Substitutions in a minibinder against an SRPBCC family protein

The target was an SRPBCC family protein from Nitrososphaerota.

Target sequence: MEPKFFHSGIVKKAVIIKAPMGKIWEKISKIAELSWLVGVKKTIFKSKTKQGVDTIRKITFDDGNIIEEHIVGWKKERYFSYIATSGLPLRAYHATISLKPLSKMTCQVTWQSYLNSEEMTKKQFSEFLHFMNSFYNDSLRNLKYSLEH

Starting binder sequence: LAEEVIEELEKLKKELEEAGDATEEIKELIEIMKETVEEVKDDPEKVELIALAAILSIKYEIKQARKRKKKQ

Predicted structure:
């Protein structure tokens, strides 16, 4: 039996989108309209608010997994940050989606998170990190496509 | 608790800079994390969750950066 530990990691992916920062923010700040995220079935708010700090969303994925996320940071046209409180094999997950304008018509979108796992093997954690990296990359590619076409 | 987490994040940012691996992007994200801790400072469970996620991950990155620097 492989030994199990708590593991820490960082996931970071970025994409350059040929769209103004304001149009990108308009899309990503609608945090329950997640057609660009891979495998999302539906998203609902558990809070009265639909944006900003203390907003709570519940994301249901096609495989039946449900993730609850709380917004903990919000700066219009700059970034928002969230934590996950359930639905991931993690004791802690903090993520930020941020915008960096490169020109009036071009913006870099970065999705970065810090993770600390539940008890698992090194192999299990590596597989989870690989999944998360692919999920970020594929979802950002979808976002780019939706905003450029 | 929030003040201690913010101080630790600032300390880790400086250590990452000394290790030679701190890009402007990483430094900006650490500042964002300090802002999120300040924003939720009255909720110790959220502060603790952010601390657990960020501090351990950044410490690991500092160790990896120091290993790369030694090989050079």
């Amino acid at each position: 039996m492989e030994p199990k530990f708590f593991h820490s990691g960082i996931v970071k992916k970025a994409v350059i989108i040929k769209a103004p920062m304001g149009k990108i923010w308009e899309k990503i700040s609608k945090i329950a309209e997640l057609s660009w995220l891979v495998g999302v079935k539906k998203t609902i708010f558990k809070s009265k608010t639909k944006q900003g700090v203390d907003t709570i969303r519940k994301i249901t994925f096609d495989d039946g997994n449900i993730i609850e996320e709380h917004i903990v940071g919000w700066k219009k046209e700059r970034y928002f940050s969230y934590i996950a409180t359930s639905g991931l094999p993690l004791r802690a997950y903090h993520a930020t989606i941020s915008l960096k304008p490169l020109s009036k018509m071009t913006c870099q979108v970065t999705w970065q998170s810090y993770l600390n796992s539940e008890e698992m093997t090194k192999k299990q954690f590596s597989e989870f990190l690989h999944f998360m990296n692919s999920f970020y990359n594929d979802s950002l590619r979808n976002l780019k496509y939706s905003l450029e076409h | 608790l929030a003040e201690e987490v913010i101080e630790e994040l600032e300390k880790l940012k400086k250590e990452l800079e000394e290790a030679g691996d701190a890009t402007e992007e990483i430094k900006e994200l650490i500042e964002i994390m300090k802002e999120t801790v300040e924003e939720v400072k009255d909720d110790p469970e959220k502060v603790e969750l952010i601390a657990l996620a960020a501090i351990l991950s950044i410490k690991y990155e500092i160790k990896q950066a120091r290993k790369r620097k030694k090989k050079q």

All structures and binding effects described here were predicted by computation, not measured in a laboratory.

Round 1 made S57G in the binder's helix 3, where Ser57 had hydrogen-bonded to the backbone of target Gly9 and Leu115 and packed against Ile10 and Tyr114. Predicted binding was greatly improved, and the variant became the baseline. Gly57 only grazed target Ser8, Ile10 and Tyr114. Removing the side chain may have let the helix sit more comfortably, though the contacts alone did not explain the gain.

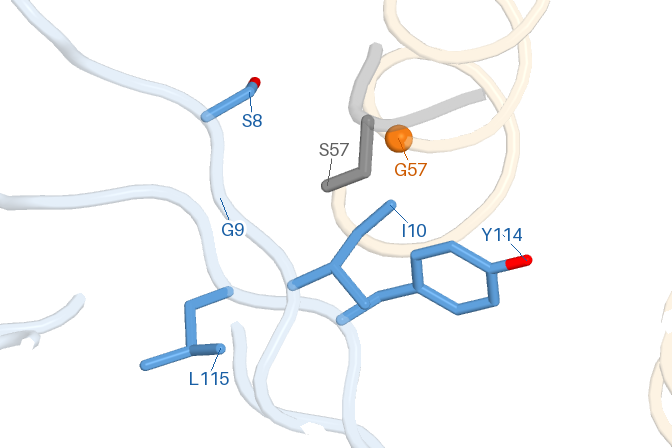
S57G near target Ile10 and Tyr114, with the old side chain gray, the new residue orange and target residues blue. In every panel, a dashed line is a polar contact in that particular model; the text goes by what most predictions agree on, which may be fewer bonds.

Round 2 combined L29F and I32M in helix 2 with L49H and L52Y in helix 3. Leu29 had touched target Gln112 and Tyr114; Ile32, Tyr79 and Thr96; Leu49, Ile83 and Ala92; and Leu52, Arg91, Ala92 and Asn116. The calculation strongly disfavored the set. His49 and Tyr52 formed hydrogen bonds, but Phe29, Met32 and Tyr52 each packed less extensively, and binder Thr36 lost its bond to target His94. No single substitution could be blamed.

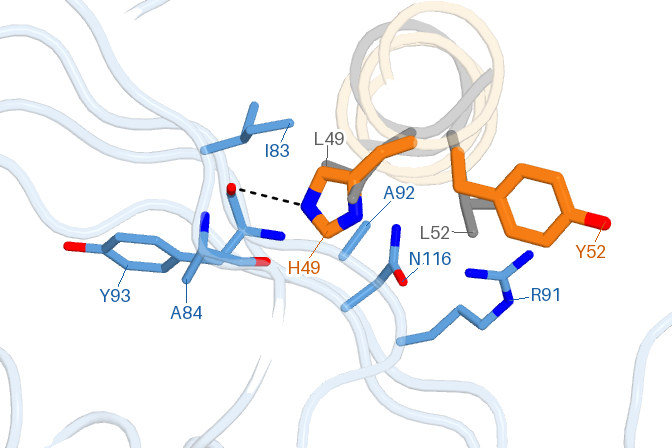
L49H and L52Y near target Ile83, Arg91 and Ala92.

Round 3 tested I50V in helix 3, at an isoleucine resting on target Val72 and His94. The modelled interface deteriorated sharply. Val50 reached His94 but not Val72, and binder Thr36 again lost its hydrogen bond. Valine, one carbon smaller, probably left the site underfilled.

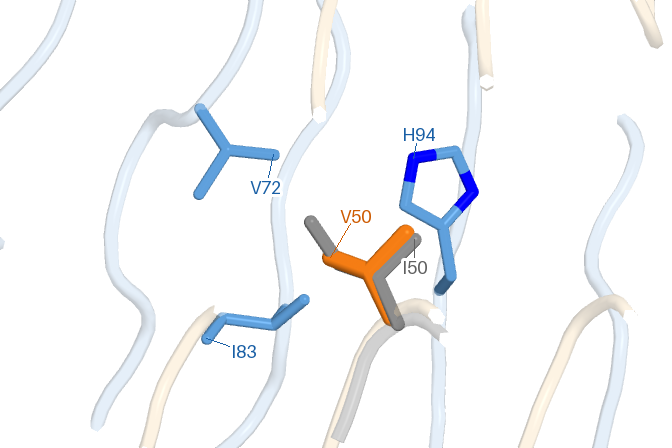
I50V near target Val72 and His94.

Round 4 joined I32F, M33F, I50L and G57S. Binder Ile32 had lain against target Tyr79 and Thr96, Met33 against His94 and Tyr114, and Ile50 against Val72 and His94, while Gly57 made only glancing contact. The combination was predicted to be very damaging, and no reliable pose emerged. Crowding by the phenylalanines was plausible, but the set also undid the gain of round 1.

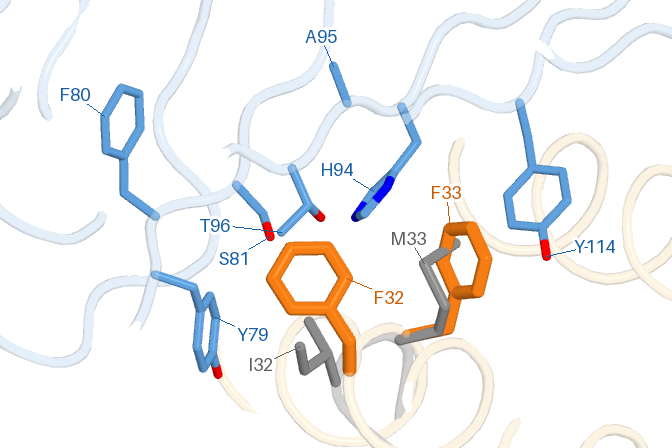
I32F and M33F, overlaid on the earlier pose, near target Tyr79, His94 and Tyr114.

In round 5, K46Y replaced a helix 3 lysine that formed a salt bridge with target Asp54 and packed on His70 and Ile83. Predicted binding was greatly reduced, and the binder could not be placed with confidence. Tyrosine offered neither the positive charge nor the flexible chain that had probably suited this site.

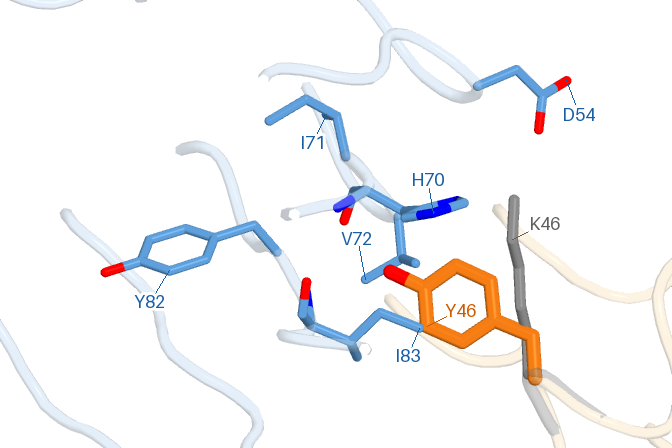
K46Y, overlaid on the earlier pose, near target Asp54, His70 and Ile83.

Round 6 introduced E25Y in helix 2, where Glu25 had formed a salt bridge with target Lys12. This was predicted to be very harmful, leaving the binding position uncertain. Loss of the charge pair was a likely cause, although the ring's bulk may have contributed.

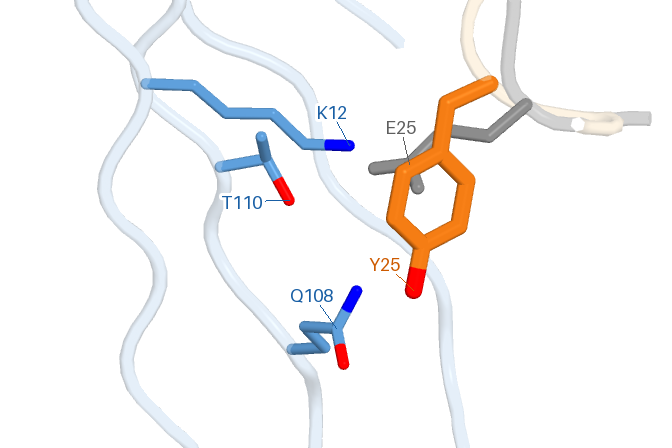
E25Y, overlaid on the earlier pose, near target Lys12.

Round 7 made T36N in helix 2. Thr36 had packed on target Val72 and hydrogen-bonded to His94. The calculation strongly favored the variant, which became the baseline. Asn36 kept both contacts and added a hydrogen bond to target Ser81. Its amide, reaching farther than threonine's hydroxyl, apparently served both polar partners at once.

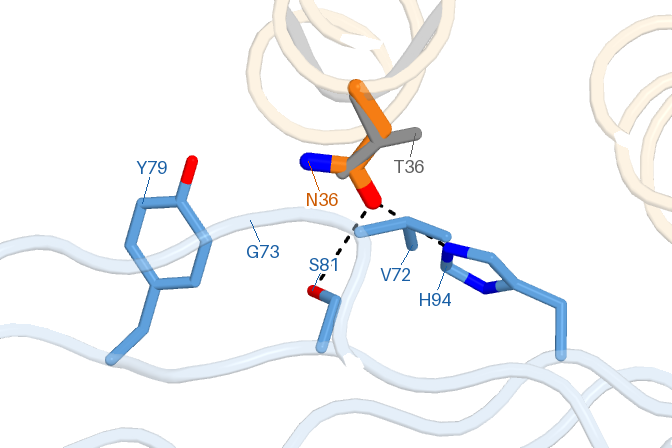
T36N near target Val72, Ser81 and His94.

Round 8 brought together E28G, I32F, L49Q and E61F. In helix 2, Glu28 had paired with target Arg78 and Ile32 had touched Tyr79. In helix 3, Leu49 had packed on Ile83 and Ala92, while Glu61 touched Ile10 and hydrogen-bonded to Tyr114. Predicted binding was much reduced, with no dependable pose. Removing a salt bridge, losing a hydrogen-bonding group or making a nonpolar contact polar could each have contributed.

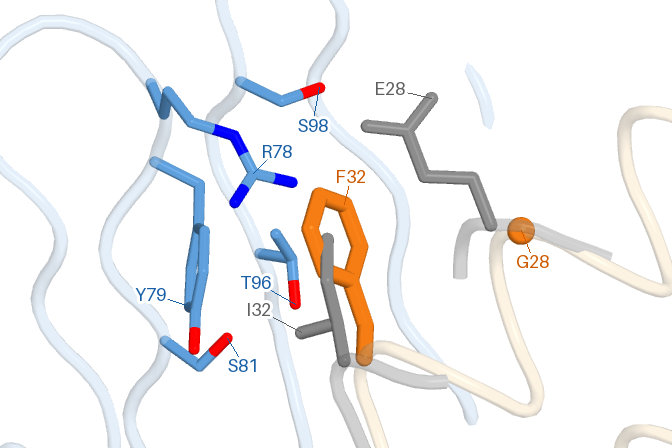
I32F and E28G, overlaid on the earlier pose, near target Arg78 and Tyr79.

Round 9 tried I50R, at the binder isoleucine lying against target Val72 and His94. The substitution was predicted to be severely damaging, and no convincing complex formed. Arginine was probably too long and too polar here. Together with the valine result, this suggested a closely fitted hydrophobic site.

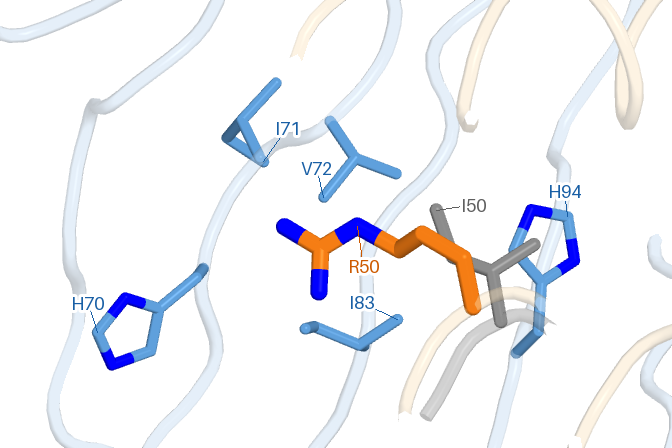
I50R, overlaid on the earlier pose, near target Val72 and His94.

In round 10, L52F replaced the binder leucine that packed on target Arg91, Ala92 and Asn116. The modelled interface deteriorated. Phe52 kept the first two partners but lost Asn116. Binder Tyr60 gained contact with target Ser8, while Leu49 and Ala53 lost packing on target Ala92 and Tyr114, respectively. The rigid ring may have disturbed the seating of its neighbors.

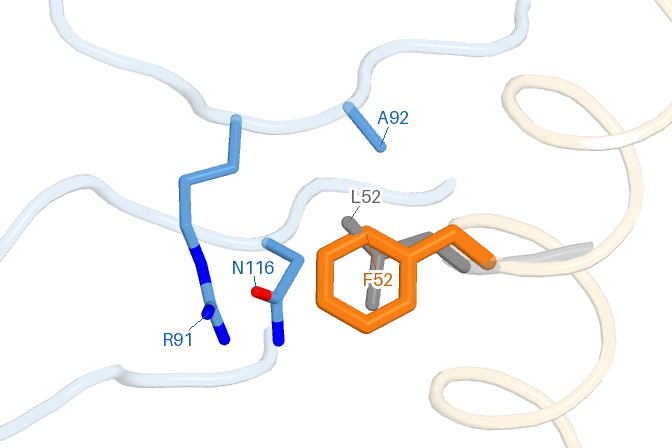
L52F near target Arg91, Ala92 and Asn116.

Round 11 tested A53L in helix 3, where Ala53 had nestled against target Ala92, Tyr93 and Tyr114. The calculation heavily disfavored it. Leu53 no longer touched Tyr114, and binder Leu29, Lys46 and Ile50 also lost packing. Such scattered losses suggested that the larger side chain propped the binder away from the target's strands.

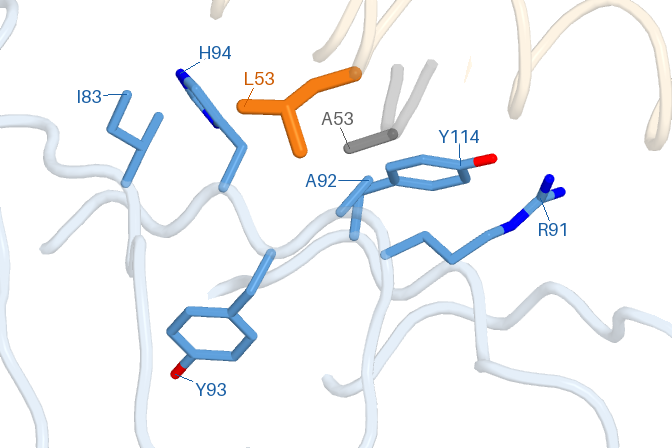
A53L near target Ala92, Tyr93 and Tyr114.

Round 12 combined L29Q, I32E, N36D and L56Y. Binder Leu29 had packed on target Gln112 and Tyr114, and Ile32 on Tyr79. Asn36 had touched Val72 and bonded to Ser81 and His94, while Leu56, in helix 3, only brushed Ser8 and Asn116. Predicted binding was greatly reduced. Gln29 traded its packing for a hydrogen bond to Gln112, Glu32 still touched Tyr79, and Tyr56 remained peripheral. Asp36 added a bond to Tyr79, but binder Glu35 lost its own. The new polar contacts may not have repaid the loss of hydrophobic side chains.

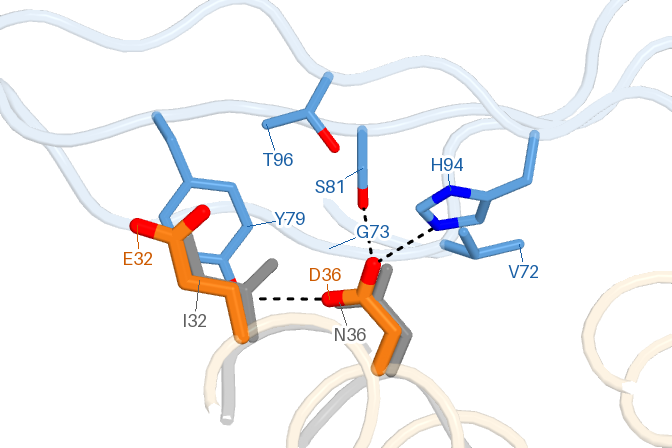
N36D and I32E near target Tyr79, Ser81 and His94.

Round 13 combined M33N, N36D, E48K and L56P. Binder Met33 had packed on target His94 and Tyr114, and Asn36 had bonded to Ser81 and His94 beside Val72. Glu48, in helix 3, had no stable partner, and Leu56 made little contact. The set was predicted to be advantageous, and all four substitutions entered the baseline. Asn33 packed on and hydrogen-bonded to Tyr114, Asp36 preserved the asparagine's contacts, and Lys48 and Pro56 remained largely uninvolved. Binder Leu29 left Tyr114, but Ala53 and Ala54 gained packing and Leu52 gained a backbone bond to target Asn116. Helix 3 may have settled closer, though no substitution could be credited individually.

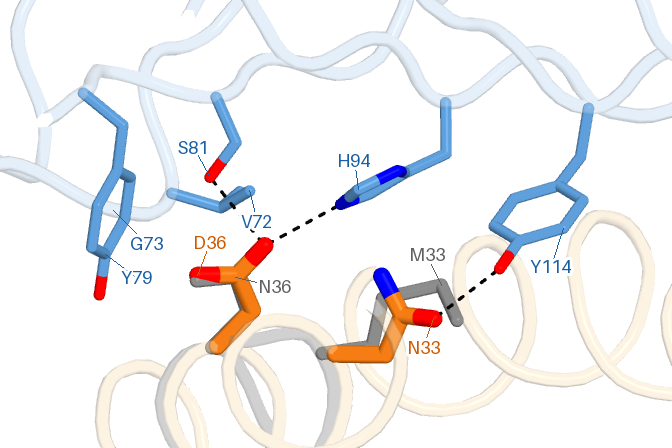
N36D and M33N near target Ser81, His94 and Tyr114.

Round 14 made N33V, K46W, L52E and A53R. Binder Asn33 had bonded to target Tyr114, Lys46 had paired with Asp54, and Leu52 and Ala53 had packed around Ala92. The modelled interface deteriorated greatly, and the pose shifted. Val33 scarcely touched His94, Trp46 replaced the salt bridge with a hydrogen bond, and Glu52 lost its packing. Arg53 bonded to the backbone of target Ala84 and Arg91, perhaps because it could not fit the alanine's place.

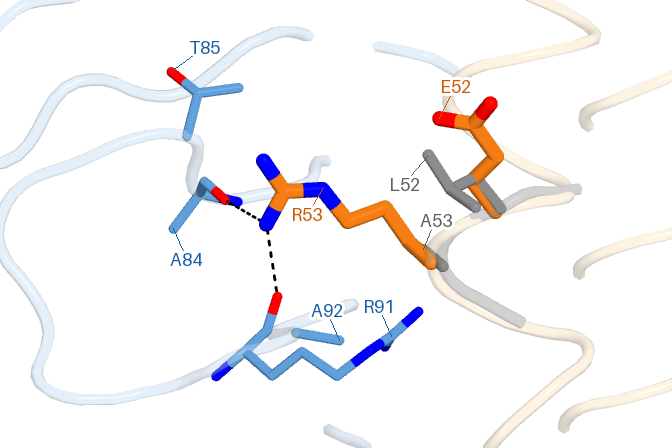
A53R and L52E near target Ala84 and Arg91, with the old binder overlaid on the new pose.

Round 15 tested A53I, with binder Ala53 now surrounded by target Ala92, Tyr93, His94 and Tyr114. The change was predicted to be very harmful and yielded no trustworthy pose. As with leucine, there was probably too little room for a branched side chain.

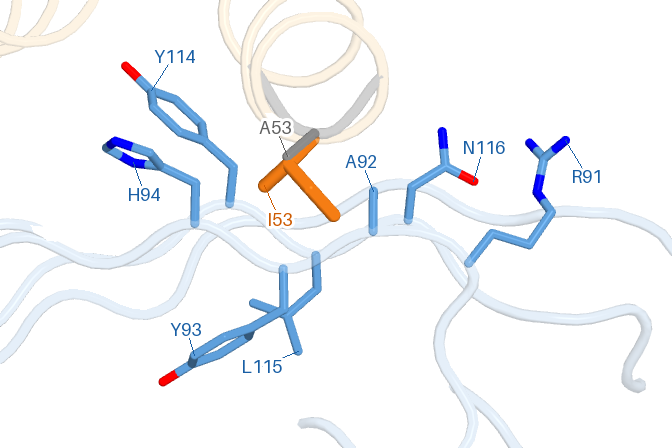
A53I, overlaid on the earlier pose, near target Ala92, His94 and Tyr114.

Round 16 grouped L52I, A53H, A54L and E61D in helix 3. Leu52 and Ala53 had packed around target Ala92, Ala54 against Tyr114, and Glu61 against Ile10. The calculation disfavored the group, and the binder moved. Ile52 lost its packing, His53 lay against Ile83 and Ala92, Leu54 met His94, and Asp61 bonded to Ser8 and Tyr114. Binder Asn33 lost its bond to Tyr114. Enlarging the alanines may have forced the shift, but their effects were not isolated.

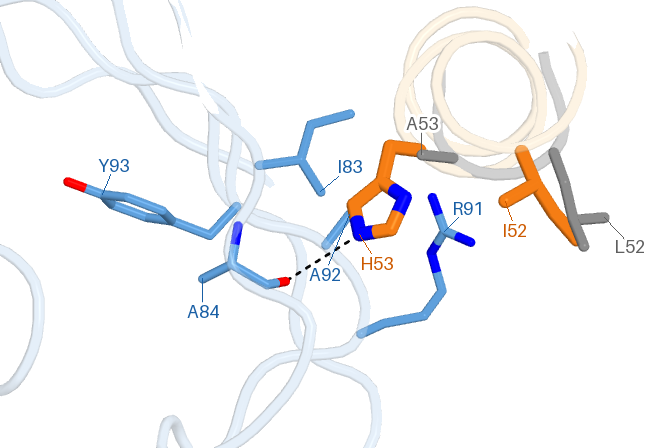
A53H and L52I near target Ile83, Arg91 and Ala92, with the old binder overlaid on the new pose.

The best design was the baseline from round 13, carrying M33N, T36D, E48K, L56P and S57G relative to the start. Its predicted binding was greatly improved, and its interface was modelled with confidence.

Final binder sequence: LAEEVIEELEKLKKELEEAGDATEEIKELIEINKEDVEEVKDDPEKVKLIALAAIPGIKYEIKQARKRKKKQ

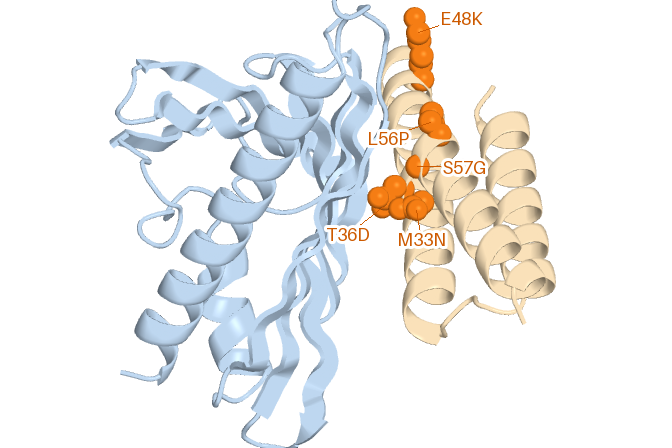
The final complex, with the target pale blue, the binder pale orange and side chains differing from the start as orange spheres.

Overall, the predictions favored a binder whose helices 2 and 3 lay closely against the target's strands. They favored alanine at binder position 53 and glycine at 57, with isoleucine at 50 against target Val72 and His94 and leucine at 52 against Arg91, Ala92 and Asn116. Among polar contacts, they favored binder Glu25 opposite target Lys12, binder Lys46 opposite target Asp54, and asparagine or aspartate at 36 bridging target Ser81 and His94. Support for binder Asn33 and for aliphatic residues at 29, 32 and 49 came only from grouped substitutions. The changes to avoid, by these calculations, were enlarging residue 53, shortening or charging residue 50, and putting aromatic rings in place of Leu52 or either of those charged residues.